Engineer: The target is a HEPN AbiU2-like domain-containing protein from Nitrospiraceae.

Target sequence: MTDLDAVLNAHQASLDCLNIVGDLLEKSRKSAIFHNTIFFNKSLEQAQHLLLSSKEELADSVIVSLLSTFERIVFDHLGSSGKTKDQGLNDVIKHFKKRVSTRTYRDAELLCGYRHWVAHGKRWPQPSAADPANTHKCLTDFLKQARLM

Starting minibinder: SIFSPELVRQLRRAAERALLAGPALRRAVERFIEVFARQARAELGPDSPYYQAFERFLERLRRAN

Predicted complex (target, then binder):
């Protein structure tokens, strides 16, 4: 059980709850369970939009958390002696370029670009596709191939 | 009625996944399930299998905290 697994598990539990809410909004929107929630007095379209937006923000938050957790795992293995403030995720990934498959390296690079895009408020077109499960798999494979787990 | 075997399965899975996560998420999922337990008790009574199932999920989450 890695710290990456814990992040993905938290995403899955949160998403299960949001999916339950979605089902109930379709079947029982007037139920008392919504009375003191953001869904109260919303049309179905408004409620579904709020739910979709919540799922999208959750996924991005989880991807960023997976990448931050991955970065911490790698820096813990490398130690902090002699390291500068300018070392970042891109530098970490490049350091292991020859220890991982070409595919794993390229996917990790794309994830760095995705995080950059999210961090700057999505001000330019989406550079790549990403989701929590594929991010978790890529970073886990990277750690295994680099012999950091 | 919002109560069905599918809802029980969904809440059980959410609770089980939350047990594999940190304490803040476990508490959030606990509060989420409490809404359904309260509604089941009010609508169906304390002997309802729905209420009893939700209380079992809550006991597991509370013990983990």
């Amino acid at each position: 059980m890695t710290d990456l697994d814990a992040v993905l598990n938290a995403h899955q539990a949160s998403l299960d709850c949001l999916n339950i809410v979605g089902d109930l909004l379709e079947k029982s929107r007037k139920s008392a369970i919504f009375h003191n929630t953001i869904f109260f007095n919303k049309s179905l379209e408004q409620a579904q939009h709020l739910l979709l937006s919540s799922k999208e923000e959750l996924a991005d938050s989880v991807i960023v958390s997976l990448l931050s957790t991955f970065e911490r795992i790698v820096f813990d293995h490398l130690g902090s002696s002699g390291k500068t403030k300018d070392q970042g995720l891109n530098d970490v990934i490049k350091h292991f370029k020859k220890r991982v498959s070409t595919r794993t390296y390229r996917d990790a690079e794309l994830l760095c670009g995705y995080r950059h895009w999210v961090a700057h408020g999505k001000r330019w077109p989406q550079p790549s596709a990403a989701d929590p499960a594929n991010t978790h798999k890529c970073l886990t494979d990277f750690l295994k191939q680099a012999r950091l787990m | 009625s919002i109560f069905s075997p599918e809802l029980v399965r969904q809440l059980r899975r959410a609770a089980e996944r939350a047990l594999l996560a940190g304490p803040a998420l476990r508490r959030a999922v606990e509060r989420f399930i409490e809404v359904f337990a309260r509604q089941a008790r009010a609508e169906l009574g304390p002997d309802s299998p729905y209420y009893q199932a939700f209380e079992r999920f809550l006991e597991r989450l509370r013990r983990a905290n």

Every structure and outcome here is a computed prediction, and none is a laboratory measurement.

The first trial changes the binder's Leu11, which rests against the target's Ile20, to Lys. Does that give better predicted affinity than the starting design, our template?

Analyst: No, much poorer. No reliable bound arrangement emerges. Lysine probably brings a charge into a place that needs a hydrophobic partner for Ile20.

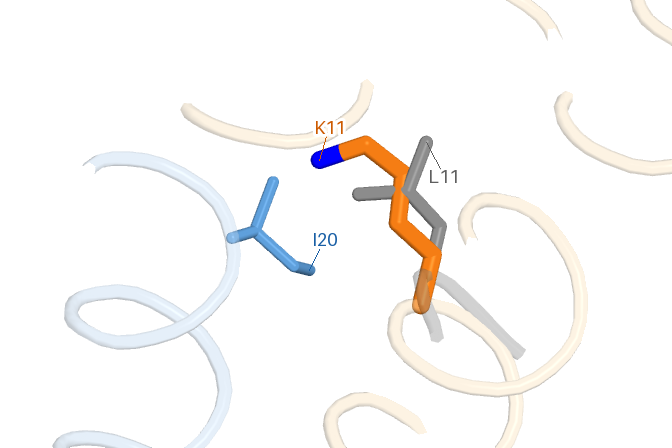
Leu11 to Lys beside the target's Ile20, with the old side chain gray, the new one orange and target residues blue. In every panel, a dashed line is a polar contact in that particular model; the description keeps to bonds found in a majority of the models.

Engineer: Next come Ala14 to Asn and Arg17 to Phe. Ala14 grazes the target's Ala13, Asp16 and Cys17, while Arg17 lies along its Gln12, Ala13 and Asp16, forming a salt bridge with Asp16. Is affinity likely to rise or fall?

Analyst: It is predicted to fall sharply. Asn14 presses against Asp16, and Phe17 meets the target's Asn9, Gln12 and Ala13 but cannot form the salt bridge. Either crowding at 14 or the missing charge could be responsible.

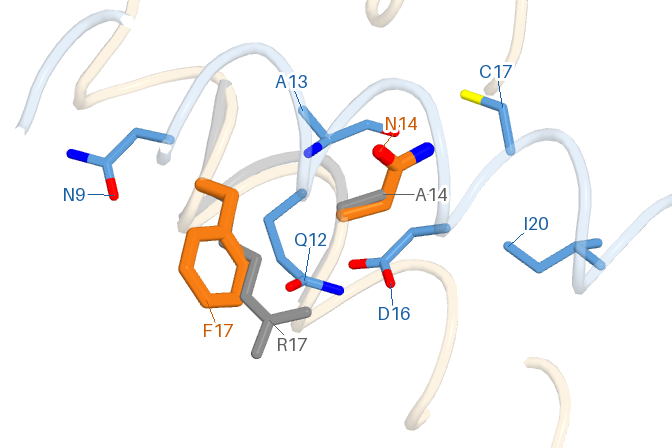
Ala14 to Asn and Arg17 to Phe, with target residues including Gln12, Ala13 and Asp16.

Engineer: Give me a call on Leu11 to Phe, again facing the target's Ile20: keep, cut or indifferent?

Analyst: Indifferent; predicted binding is flat, so leucine stays. Phe11 still covers Ile20, although the binder's Phe32 loses touch with it, and the backbone of binder Leu20 gains a hydrogen bond to target Asn9. Hydrophobic character seems to matter more at 11 than exact shape.

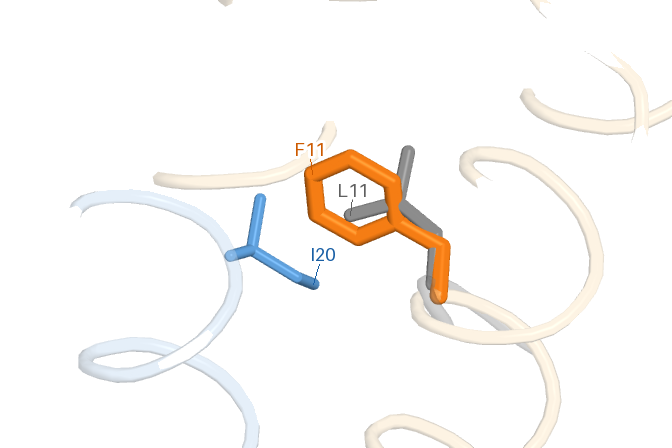
Leu11 to Phe beside the target's Ile20.

Engineer: Ile2, in the binder's opening loop, sits against the target's Leu24 and Ile33. With Ile2 to Asn, does the binder become less sticky?

Analyst: Yes, far less in the prediction. Asn2 keeps Leu24, loses Ile33 and hydrogen-bonds to the target's Ser28 and Ser31, and the Leu20 backbone bond appears again. These bonds apparently cannot repay putting a polar group on a greasy patch.

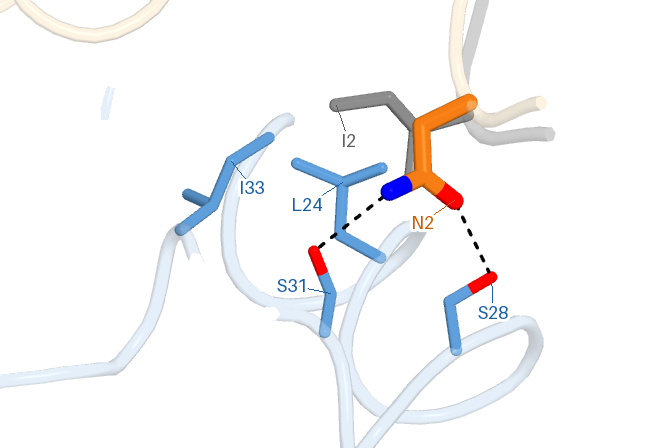
Ile2 to Asn among the target's Leu24, Ser28, Ser31 and Ile33.

Engineer: Leu7 brushes the target's Ile20, and Ala14 lightly touches its Ala13, Asp16 and Cys17. Do Leu7 to Asp and Ala14 to Ile together improve affinity?

Analyst: No, predicted affinity is far poorer, with no dependable placement of the binder. A charge near Ile20 and a branched side chain in alanine's space are both plausible causes, and this trial cannot separate them.

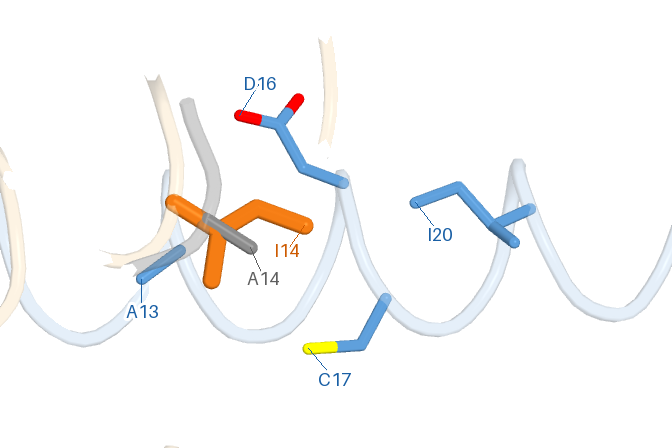
Ala14 to Ile with the target's Ala13, Asp16, Cys17 and Ile20.

Engineer: Leu58, on the binder's third helix, has no lasting contact with the target. Is Leu58 to Arg likely to gain or lose affinity?

Analyst: It is predicted to gain, and this becomes the template. Arg58 makes no lasting contact either. The backbone bond from binder Leu20 to target Asn9 appears, but it also accompanied a neutral change and a harmful one, so the contacts don't explain the gain.

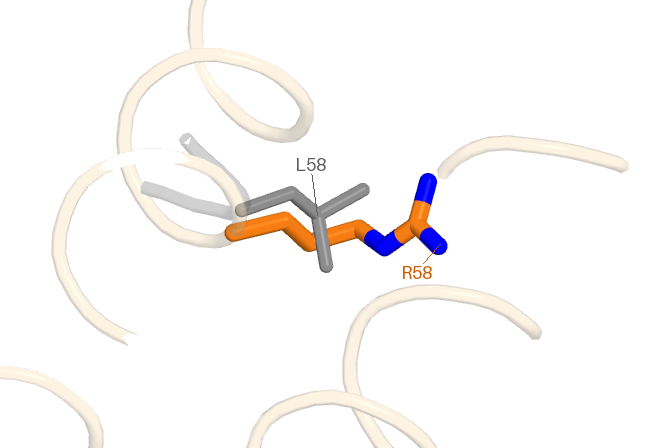
Leu58 to Arg, with no target residue near enough to show.

Engineer: Ala24, on the second helix, also lacks a steady partner on the target. What is your call on Ala24 to Arg?

Analyst: Indifferent; modelled binding is level, and alanine stays. Arg24 finds no regular partner, so adding arginine away from the interface is evidently no general recipe.

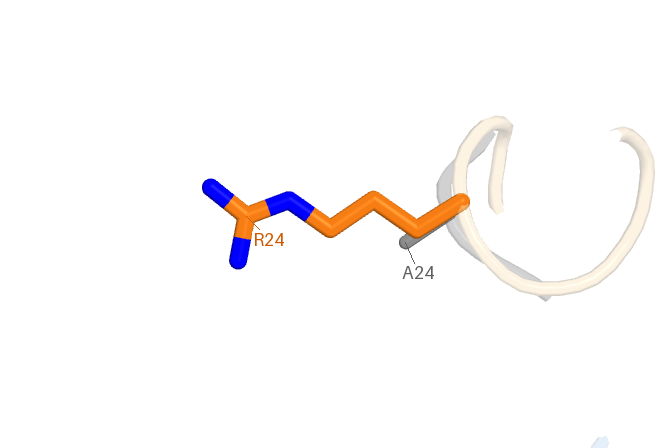
Ala24 to Arg, with no target residue close enough to draw.

Engineer: Arg17 lies along the target's Gln12 and Ala13 and pairs with Asp16. Does Arg17 to Gln alone make the binder less sticky?

Analyst: Yes, the predicted loss is large. Gln17 retains only Ala13. Like phenylalanine, it cannot supply the salt bridge, which suggests that arginine's reach and positive charge matter here.

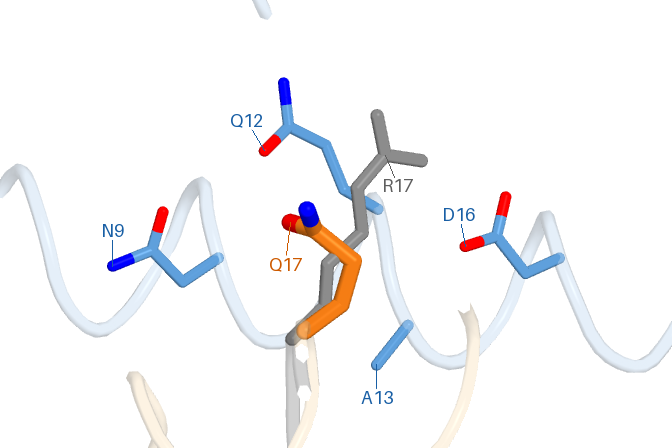
Arg17 to Gln with the target's Asn9, Gln12, Ala13 and Asp16.

Engineer: Ile2 covers the target's Leu24 and Ile33, and Leu25 touches its Ala10. Do Ile2 to Val and Leu25 to Ile beat the template?

Analyst: No, predicted affinity is about equal, and neither is carried forward. Val2 keeps Leu24 but lets go of Ile33, while Ile25 still meets Ala10. Asparagine lost Ile33 too, so its polarity looks the likelier reason for that earlier drop.

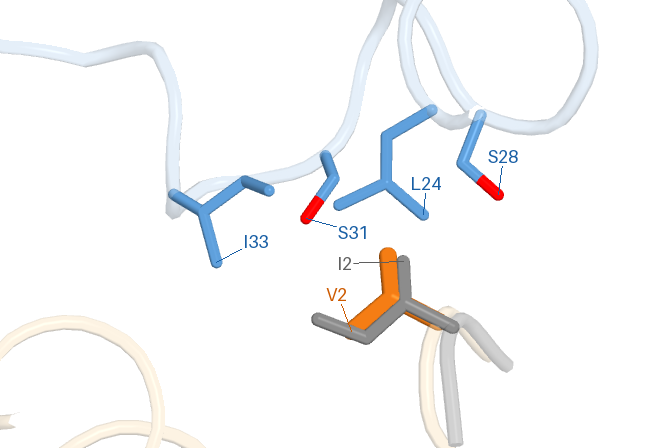
Ile2 to Val near the target's Leu24, Ser28, Ser31 and Ile33.

Engineer: Ser1 just reaches the target's Ser28, and Val29 sits against its Cys17. Should Ser1 to His with Val29 to Phe gain or lose affinity?

Analyst: The prediction is a heavy loss. His1 has no stable contact, and Phe29 spreads over the target's Ala13, Ser14 and Cys17. Binder Phe32 leaves Ile20, and the backbone bond to Asn9 disappears. The ring may wedge the helices apart, though neither change is tested alone.

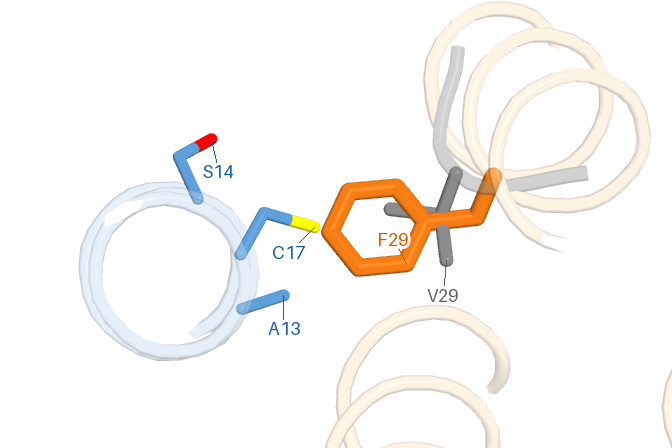
Val29 to Phe against the target's Ala13, Ser14 and Cys17.

Engineer: Keep, cut or indifferent on Ala14 to Lys, where alanine skims the target's Ala13, Asp16 and Cys17?

Analyst: Cut; predicted binding is far worse, and no trustworthy bound structure forms. Nearby Asp16 might seem to invite a positive charge, but there is probably no room for lysine.

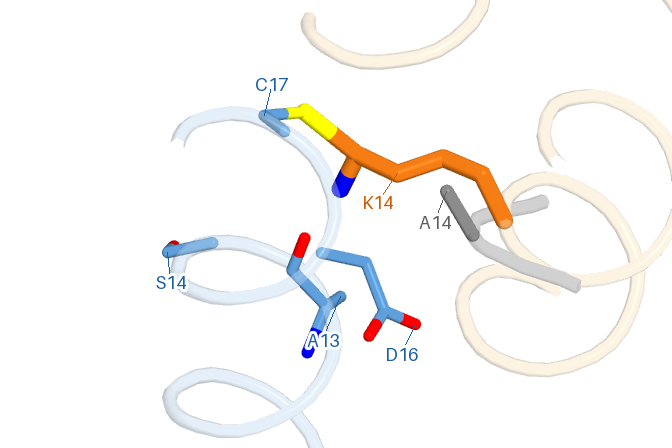
Ala14 to Lys with the target's Ala13, Ser14, Asp16 and Cys17.

Engineer: Gln10 leans on the target's Ile20 and hydrogen-bonds to its Asp23. With Gln10 to Asn, plus Ala14 to Ser facing Ala13, Asp16 and Cys17, is the binder less sticky?

Analyst: Yes, it is predicted to be less sticky. The shorter Asn10 keeps Ile20 but misses Asp23, and Ser14 hydrogen-bonds to the backbone of Ala13. Binder Leu20 picks up the target's Met1, while Val29 loses Cys17. Either change could contribute.

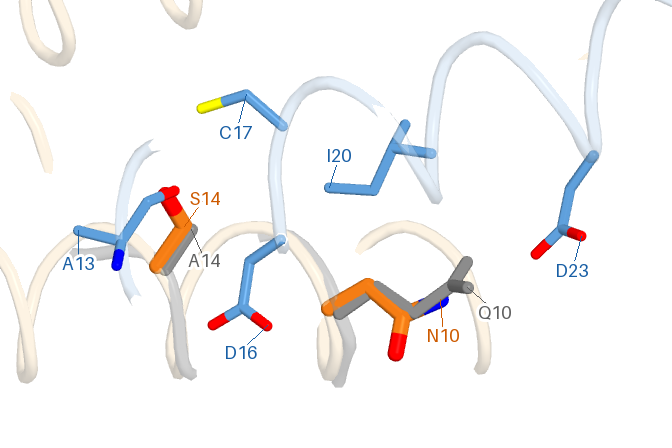
Gln10 to Asn and Ala14 to Ser, with the target's Ala13, Asp16, Cys17, Ile20 and Asp23.

Engineer: Does Leu7 to Gln give better affinity, given that leucine only brushes the target's Ile20?

Analyst: No, far poorer in the prediction. Gln7 grazes the target's Leu24 instead. Binder Phe36 gains Ile20, but Val29 loses Cys17 and Gln39 loses Ile33. Leu7 may support the hydrophobic packing that positions the second helix, which would also fit the aspartate result.

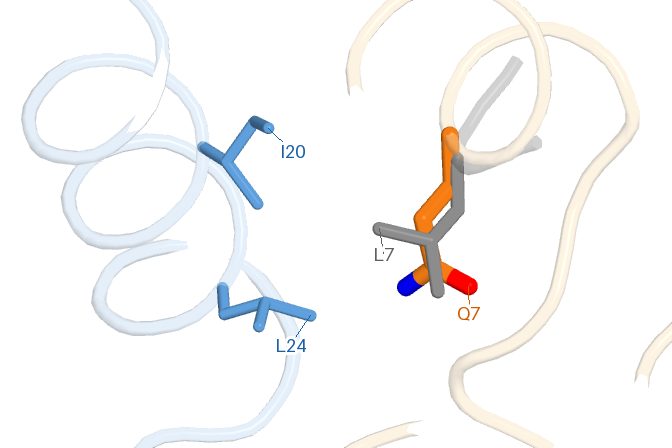
Leu7 to Gln near the target's Ile20 and Leu24.

Engineer: Is Gln10 to Ile likely to gain or lose, starting from glutamine's contact with target Ile20 and bond to Asp23?

Analyst: It is expected to lose a great deal. Ile10 keeps Ile20 but cannot bond to Asp23. Binder Leu7 and Phe36 settle onto Ile20 and Leu20 reaches Met1, yet Arg17 packs less against Asp16, Val29 leaves Cys17, and the Asn9 backbone bond goes. A polar tip seems preferable beside Asp23.

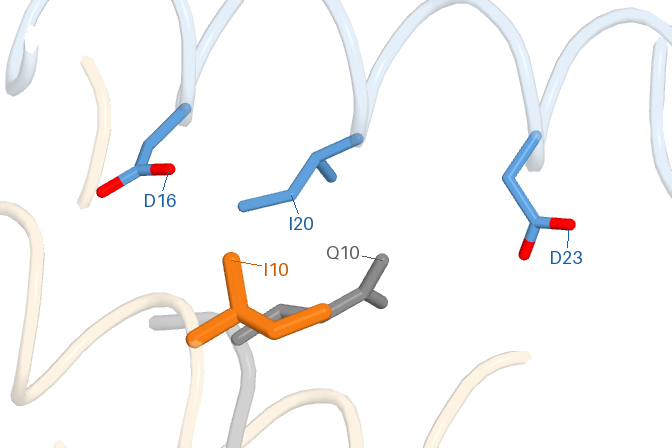
Gln10 to Ile with the target's Asp16, Ile20 and Asp23.

Engineer: What is the call on Ala14 to Ser alone, at that light contact with the target's Ala13, Asp16 and Cys17?

Analyst: Cut; modelled binding worsens greatly. Ser14 bonds to the Ala13 backbone and presses on Asp16, while binder Val29 again loses Cys17. Even a hydroxyl appears to disturb this close fit. The contacts don't explain why the loss is milder alongside Asn10.

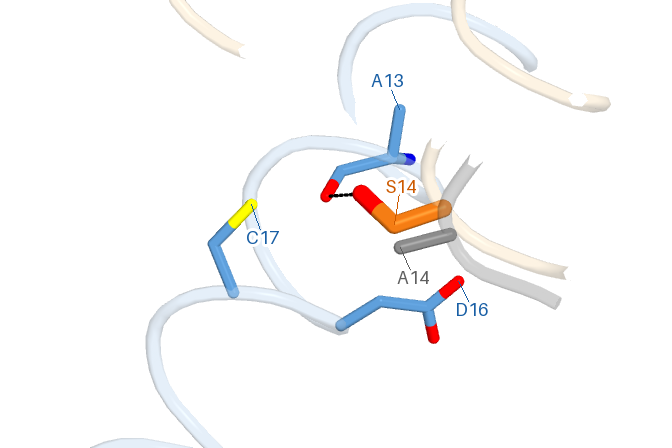
Ala14 to Ser with the target's Ala13, Asp16 and Cys17.

Engineer: Gln10 touches the target's Ile20 and Asp23, and Leu25 its Ala10. Do Gln10 to Arg and Leu25 to Val make the binder less sticky?

Analyst: No, it is predicted to become stickier, and both changes enter the template. Arg10 keeps Ile20, forms a salt bridge with Asp23 and hydrogen-bonds to the backbone of target Asn19. Val25 still meets Ala10. Arginine's long stem and charged tip suit this mixed surface, though the pairing prevents crediting it alone.

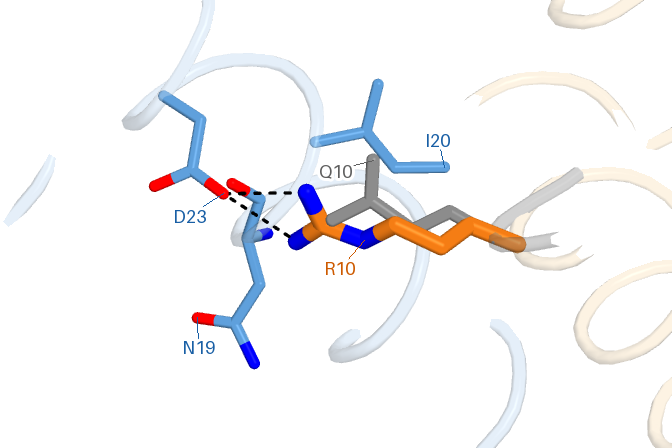
Gln10 to Arg with the target's Asn19, Ile20 and Asp23.

Engineer: Which design is best overall?

Analyst: The one carrying Leu58 to Arg, Gln10 to Arg and Leu25 to Val. It is predicted to bind far better than the start, with a confidently modelled interface.

Final sequence: SIFSPELVRRLRRAAERALLAGPAVRRAVERFIEVFARQARAELGPDSPYYQAFERFRERLRRAN

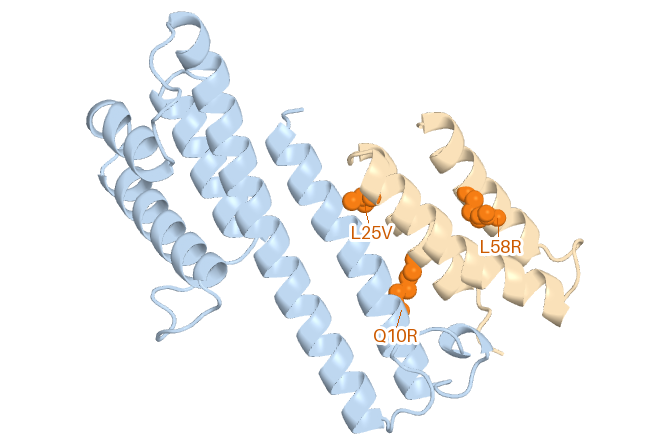
The whole final complex, with the target pale blue, the binder pale orange and the changed side chains as orange spheres.

Engineer: What does this target want from a binder?

Analyst: The predictions favor hydrophobic cover for the target's Cys17, Ile20, Val21, Leu24 and Ile33. Binder positions 2, 7 and 11 prefer nonpolar side chains, with some latitude in size at 2 and 11. Val29 and the untested Phe32, Val35 and Phe36 complete that surface, while Leu, Ile or Val at 25 can meet the target's Ala10.

Alongside, they favor long, positive side chains: Arg17 and the untested Arg13 for the target's Asp16, and probably Arg10 for its Asp23. Arg58 helps for reasons that remain unclear.

They favor keeping alanine at 14 and avoiding polar groups on the hydrophobic face, a neutral residue at 17, isoleucine at 10 and probably bulk at 29. A new hydrogen bond is unlikely to make up for disturbed packing.